The target is a helix-turn-helix protein from Alphaproteobacteria.

Target sequence: MSITAAQCRAARGLIGWSQGDLCEAADVGRATLANFELEKSTPYERTLRDVRAALESAGVMFIDQNGNGPGVRLRDRTKGT

Starting nanobody, numbered sequentially along the chain: QVQLVESGGGLVQAGASLRLSCAASGSTLSKPTDVMGWYRQAPGKQRELVAAILVGSGFANYADSVKGRFTISRDRAKNMVYLQMNSLKPEDTAVYYCNFAESWLPDAPESWGQGTQVTVSS

Predicted starting complex, target first:
């Protein structure tokens, strides 16, 4: 499941990441991420998966099916969960 | 490999404050996903998370039992992480461990400090 530009911007905001931080974590080009978040282009599916995985590694949970539309929230960092 | 050394523990009365420090060395804590935190373990109990912080951004998360009383912070230039513990209660008595993890996820590779004893008397 890919992420939207809006989810990507919101996720960065939740964890205090710049676009540069996300580019480094996901190994994605600055122009590619910037254009995606501006909704000027859609990267390849592999790239979207890498962006999503990097955000998940930093504690973001993506909410796709809760009846309130797509969203993002933070995973609590707790023992074993 | 990251090496961690805790300090600042001790014996205090209920209601007092303590500040724990953790010095990190042996690697640069520079990746966006690097996480540091504090865990604690009381006798006969499992080790539990107290607080965690994304070192780069300063974003932090806390156990419910310490919210509003404890604050985690970091100083990236000094490779230090701190735990300010206010309004201490006897149930906060434990060995407190500094932790480094490569990501926020629970299965990420981790490093641990030796622990520092905090004892809160009633």
């Amino acid at each position: 499941m890919s992420i939207t530009a809006a989810q990507c911007r919101a996720a960065r905001g939740l964890i205090g990441w710049s676009q540069g931080d996300l580019c480094e974590a996901a190994d994605v080009g600055r122009a590619t991420l910037a254009n995606f978040e501006l909704e000027k282009s859609t990267p390849y599916e592999r790239t979207l998966r890498d962006v999503r995985a990097a955000l998940e590694s930093a504690g973001v949970m993506f909410i796709d099916q809760n009846g309130n539309g797509p969203g993002v929230r933070l995973r609590d960092r707790t023992k074993g969960t | 490999q990251v090496q961690l050394v805790e300090s600042g523990g001790g014996l205090v009365q209920a209601g007092a404050s303590l500040r724990l420090s953790c010095a990190a060395s042996g690697s640069t804590l520079s990746k966006p996903t690097d996480v540091m935190g504090w865990y604690r373990q009381a006798p006969g109990k499992q080790r539990e998370l107290v607080a965690a912080i994304l070192v780069g951004s300063g974003f932090a998360n806390y156990a419910d039992s310490v919210k509003g009383r404890f604050t985690i912070s970091r100083d990236r230039a000094k490779n230090m992480v701190y735990l300010q513990m206010n309004s201490l209660k006897p149930e906060d008595t434990a060995v407190y461990y500094c932790n480094f993890a490569e990501s926020w996820l629970p299965d990420a590779p981790e490093s641990w400090g030796q622990g520092t004893q905090v004892t809160v008397s009633s």

All structures and changes in binding described here were predicted by computation, and none was measured.

The first variant, Asn61Tyr in the binder's CDR2, was predicted to be tolerated, with binding about unchanged. Asparagine had only grazed the target's Asp76 and Arg77, whereas tyrosine rested against its Leu74. Binder Trp104 gained packing against target Arg75, but binder Glu110 lost its salt bridge to target Arg77. These changes may have cancelled out, and the starting design remained the parent.

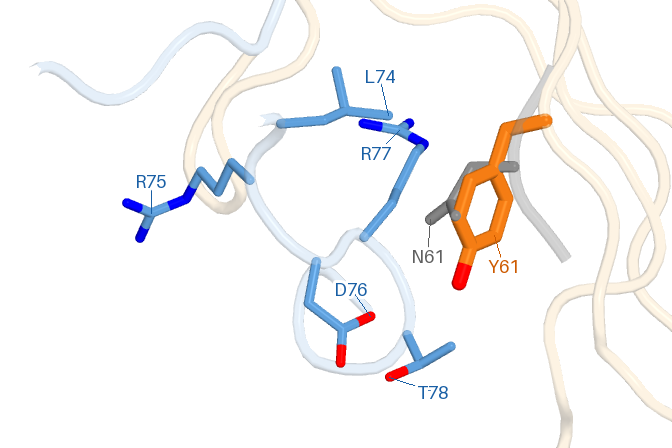
Asn61Tyr, with the old side chain in gray, the new one in orange, and target residues Leu74 to Thr78 in blue. Here and below, any dashes link polar atoms that lie close in one sampled model; some don't hold up in repeat predictions, and the text doesn't count them.

Leu54His, also in CDR2, was expected to give a weaker binder. Leucine had packed against target Ile15, and the histidine variant could not be placed reliably. A polar ring is probably a poorer partner for that aliphatic side chain.

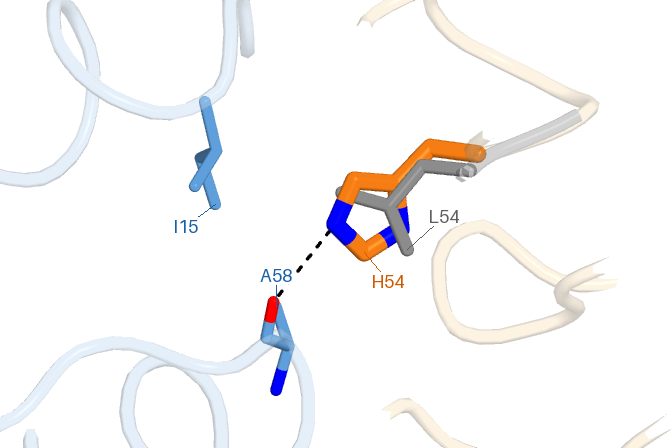
Leu54His beside target Ile15 and Ala58.

Phe59Met/Asn61His was predicted to be neutral and was not kept. Methionine covered target Ile15 and Leu74 as phenylalanine had, suggesting that this patch does not require a ring. Histidine settled against target Asp76 and Arg77, and binder Trp104 against target Arg75, while the framework's Tyr39 lost its hydrogen bond to target Arg77.

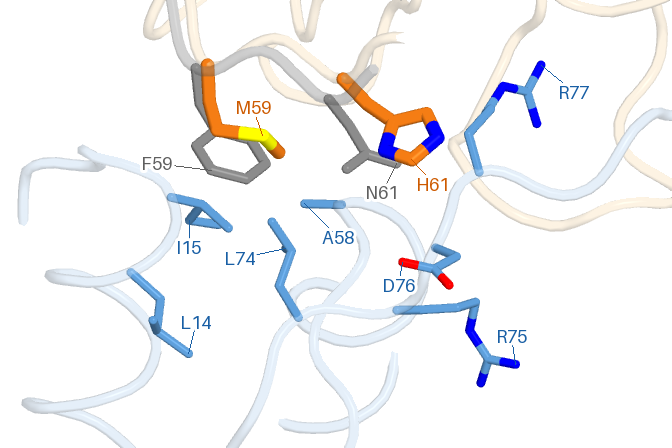
Phe59Met/Asn61His among target residues including Ile15, Leu74, Asp76 and Arg77.

For Ala60Thr/Leu105Thr, the prediction was a weaker binder. Ala60 in CDR2 had made no lasting contact, while Leu105 in CDR3 had lain against target Ser57 and Arg75. A shorter, more polar threonine might give up that packing, but no dependable structure emerged, and either substitution could have been responsible.

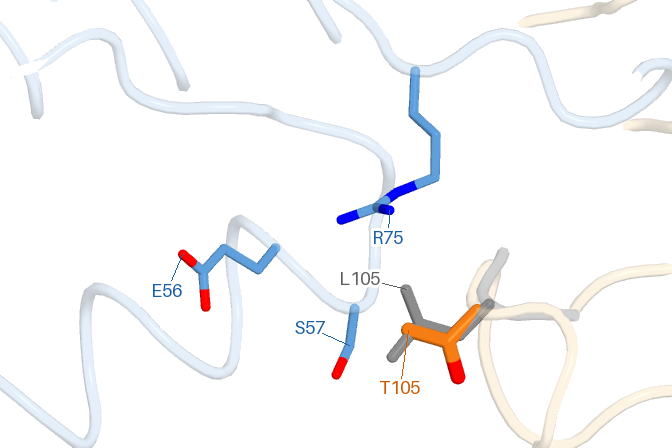
Leu105Thr with target Glu56, Ser57 and Arg75.

Asn61Asp/Ser103Pro was predicted to be damaging. In the parent, Asn61 sat near target Asp76 and Arg77, and Ser103 touched target Ser57. The variant's placement was uncertain, so repulsion from target Asp76 and distortion of CDR3 by proline are only possible explanations.

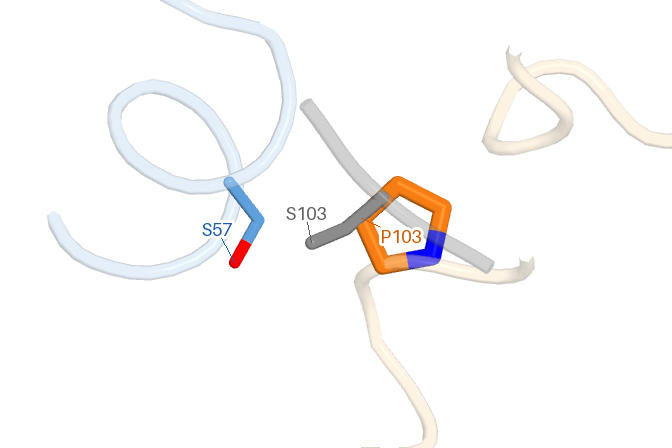
Ser103Pro laid onto the parent's pose, next to target Ser57.

The Phe59Tyr/Pro106Gly variant was expected to bind more weakly, and its contacts could not be assigned. Tyrosine added a hydroxyl where phenylalanine had met the target's hydrophobic Ile15 and Leu74. The proline had only brushed target Arg75 and Thr81, though it may have stiffened CDR3.

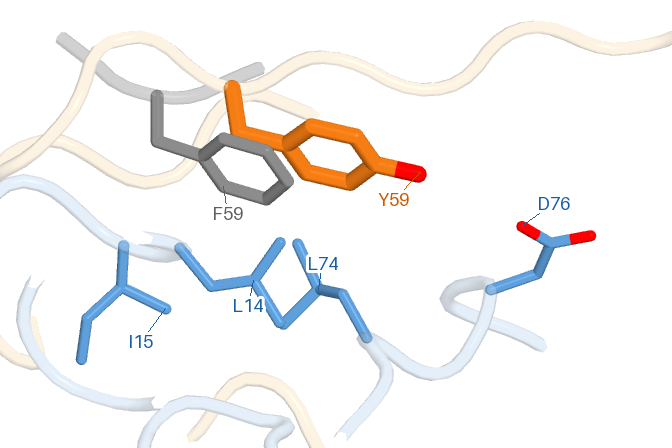
Phe59Tyr with target Leu14, Ile15, Leu74 and Asp76.

Thr33Leu/Phe59Arg was predicted to be advantageous and became the new parent. In CDR1, threonine had contacted target Trp17 and Ser57. Leucine kept both and also reached target Ala25 and Ala58, plausibly filling a largely nonpolar pocket more completely. Arginine, which has a long aliphatic stem, preserved the packing against target Ile15 and Leu74.

Elsewhere, binder Leu54 and Trp104 gained packing against target Trp17 and Arg75, respectively, and binder Tyr39 lost its hydrogen bond to target Arg77. Neither substitution was tried alone, so the gain belongs to the pair.

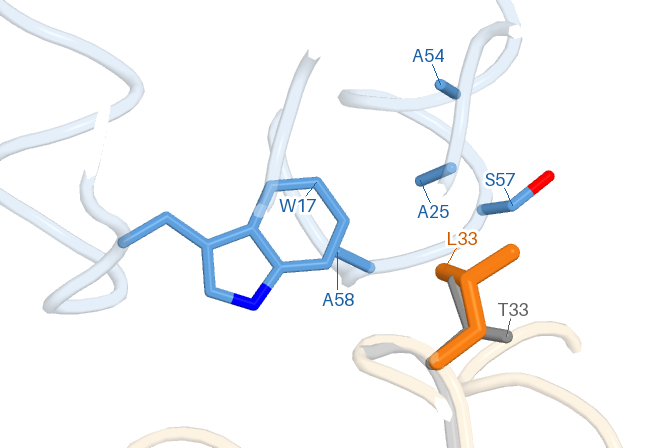
Thr33Leu among target Trp17, Ala25, Ala54, Ser57 and Ala58.

With Leu33Ile/Arg59Ala, the nanobody was expected to be a much weaker binder than its new parent. It had no reliable pose, but alanine seems too short to cover target Ile15 and Leu74 as arginine had. Isoleucine branches nearer the backbone than leucine and may also have fitted less well beside target Trp17.

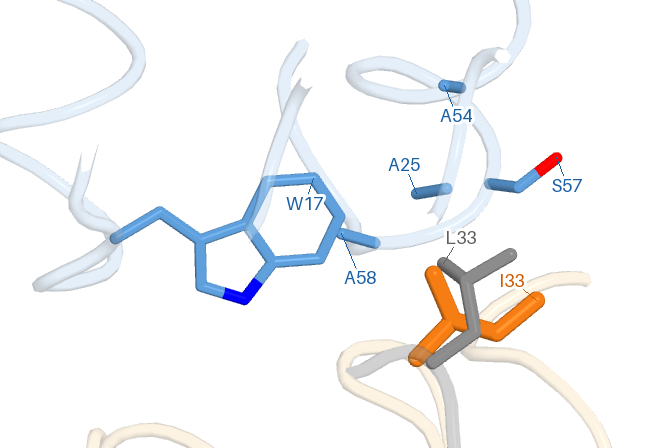
Leu33Ile with target Trp17, Ala25, Ala54, Ser57 and Ala58.

Leu33Tyr was predicted to be damaging. Tyrosine touched the same target residues as leucine, and binder Leu54 and Leu105 even picked up target Ala58 and Glu56, respectively. However, the neighboring binder Pro32 lost contact with target Asp21. The bulkier ring may have nudged CDR1 aside, though the contacts do not clearly explain the result.

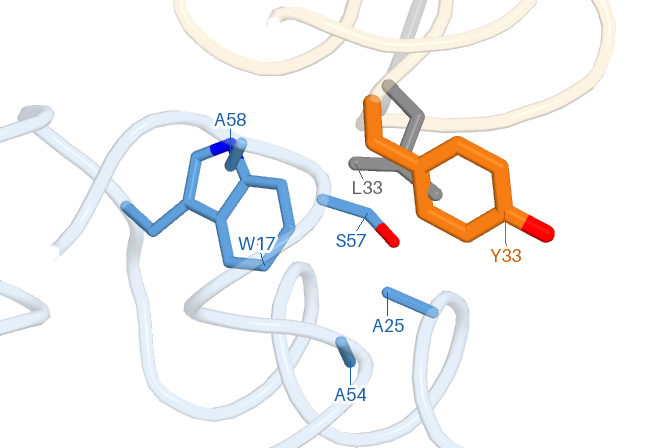
Leu33Tyr with target Trp17, Ala25, Ala54, Ser57 and Ala58.

Lys31Arg/Gly56Arg was expected to make a stronger binder, and both substitutions were carried forward. Gly56 in CDR2 had had no steady partner, but arginine there formed salt bridges with Asp21 and Glu24, about a turn apart on a target helix. At binder position 31, lysine had skimmed target Glu24 and arginine made no persistent contact. The salt bridges are therefore the likelier source of the gain, although they were not tested in isolation. The improvement came despite binder Trp104 and Leu105 losing their packing against target Arg75.

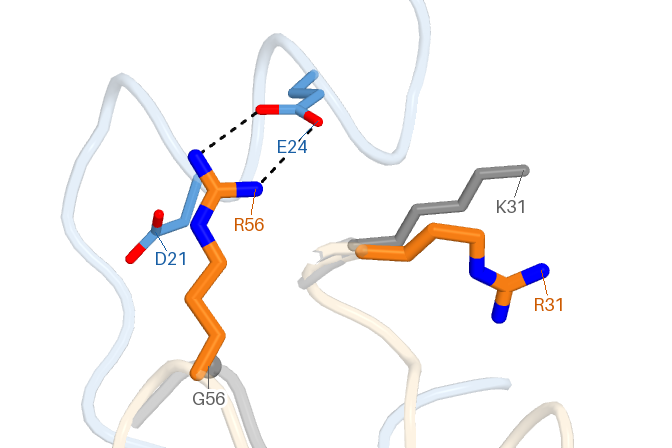
Lys31Arg/Gly56Arg with target Asp21 and Glu24.

Ser103Asp in CDR3 was predicted to be advantageous and joined the parent. Aspartate lay against target Ser57 just as serine had, so the contacts do not account for the gain. An effect on loop shape or longer-range electrostatics is possible.

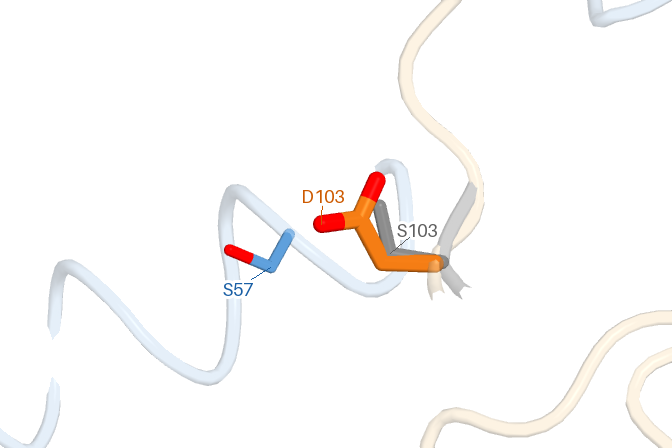
Ser103Asp next to target Ser57.

Trp104Asp was predicted to be severely damaging. The tryptophan had spread across target Ala58, Gly59 and Arg77 and hydrogen-bonded to the backbone of target Arg75. Its own backbone had bonded to target Arg77 and to the backbone of target Ser57. The variant could not be positioned with confidence, and a small, charged side chain would be unlikely to replace so broad a surface.

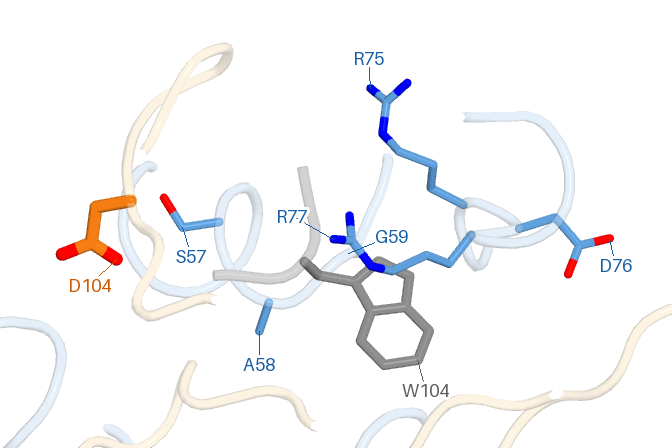
Trp104Asp laid onto the parent's pose, with target Ser57 to Gly59 and Arg75 to Arg77.

Arg56Gly/Arg59Phe, which restored two starting residues, was expected to yield a far weaker binder. No trustworthy pose resulted, but glycine cannot form salt bridges with target Asp21 and Glu24. Phenylalanine had earlier covered target Ile15 and Leu74 much as arginine did, so the missing bridges are the more obvious suspect, though both reversions may have contributed.

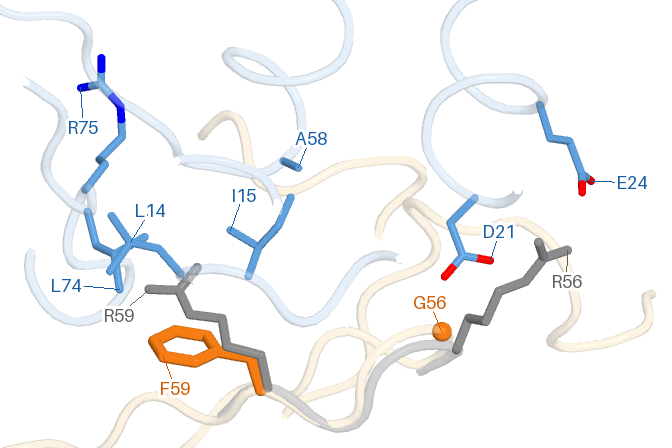
Arg56Gly/Arg59Phe laid onto the parent's pose, with target residues including Ile15, Asp21, Glu24 and Leu74.

In CDR1, Pro32Phe was predicted to do substantial damage. Proline had nestled against target Trp17, Asp21, Glu24 and Ala25, with its backbone hydrogen-bonded to that tryptophan. Phenylalanine retained only the contacts with the acidic residues. Proline's compact, rigid ring probably held the loop in a position that a large aromatic group could not match.

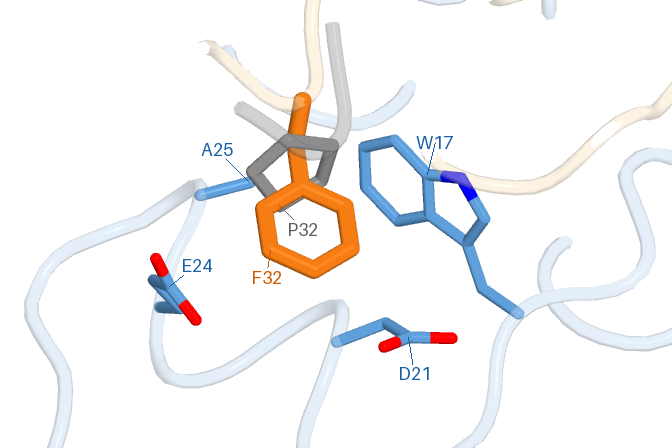
Pro32Phe with target Trp17, Asp21, Glu24 and Ala25.

The Arg56Leu/Asp103Ser variant was expected to be a weaker binder. Leucine traded the salt bridges to target Asp21 and Glu24 for a glancing contact with Asp21, while serine stayed against target Ser57. Losing the positive charge likely mattered, but the variant also undid the favorable Ser103Asp, so the effects cannot be separated.

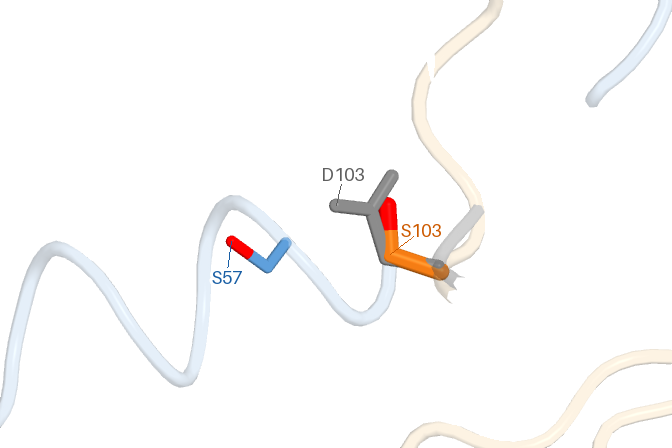
Asp103Ser next to target Ser57.

Trp104Ile was predicted to be highly damaging, and the variant's binding mode was unresolved. Isoleucine is hydrophobic, but it lacks both the flat ring suited to covering target Ala58, Gly59 and Arg77 and a side-chain NH to offer the backbone of target Arg75. Alongside Trp104Asp, this suggests that tryptophan's shape and hydrogen bonding mattered beyond simple hydrophobicity.

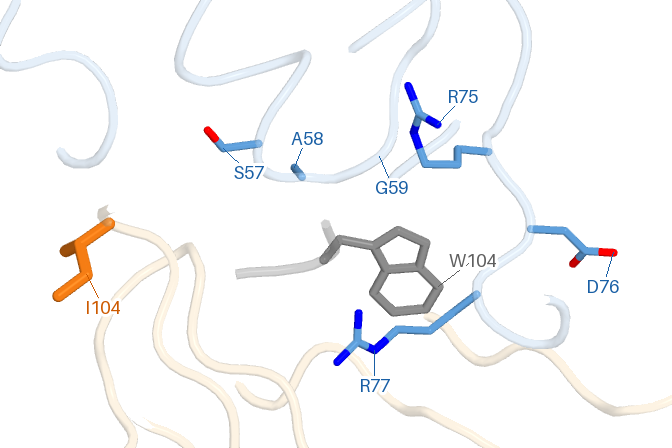
Trp104Ile laid onto the parent's pose, with target Ser57 to Gly59 and Arg75 to Arg77.

Leu54Pro was expected to produce a much weaker binder. In this parent, leucine only lightly touched target Ile15, Trp17 and Ala58, and proline made no stable contact. The larger changes lay elsewhere: binder Ser57 swapped its hydrogen bond with the backbone of target Ile15 for one with target Asp21, binder Pro32 lost its bond to target Trp17, and binder Ala52 left target Arg77. Proline may have bent CDR2 and shifted the surrounding interface.

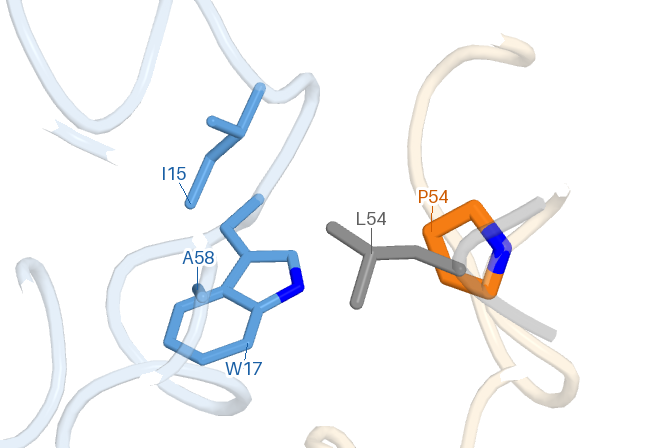
Leu54Pro with target Ile15, Trp17 and Ala58.

The best design overall carried Lys31Arg/Thr33Leu/Gly56Arg/Phe59Arg/Ser103Asp and was expected to be a far stronger binder than the starting nanobody, with a confidently modelled interface.

Final sequence: QVQLVESGGGLVQAGASLRLSCAASGSTLSRPLDVMGWYRQAPGKQRELVAAILVRSGRANYADSVKGRFTISRDRAKNMVYLQMNSLKPEDTAVYYCNFAEDWLPDAPESWGQGTQVTVSS

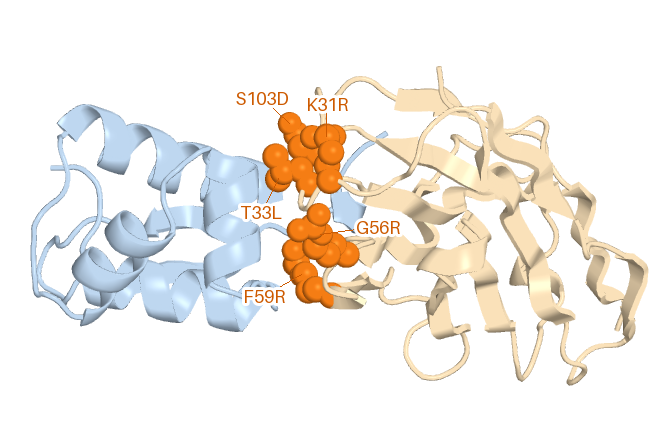
The final complex, with the target in pale blue, the binder in pale orange, and side chains that differ from the start as orange spheres.

Against this target, the predictions favored a binder that used all three CDRs. In CDR1, that meant Pro32 against target Trp17, with a medium-sized hydrophobic leucine at 33. In CDR2, it meant arginine at 56 facing target Asp21 and Glu24, serine at 57 bonding to the backbone of target Ile15, and a side chain at 59 long enough to cover target Ile15 and Leu74. In CDR3, Trp104 was the apparent anchor, flanked by aspartate at 103 and leucine at 105. Binder Leu49, Ala52 and Glu110 added contacts around target Arg77, though they were never varied.

The predictions disfavored replacing binder Trp104 with a smaller side chain, putting aromatic bulk at 32 or 33, and exchanging Leu54 for histidine or proline. Paired substitutions that removed the charge at binder position 56, or cut back to alanine at 59 or threonine at 105, also fared poorly.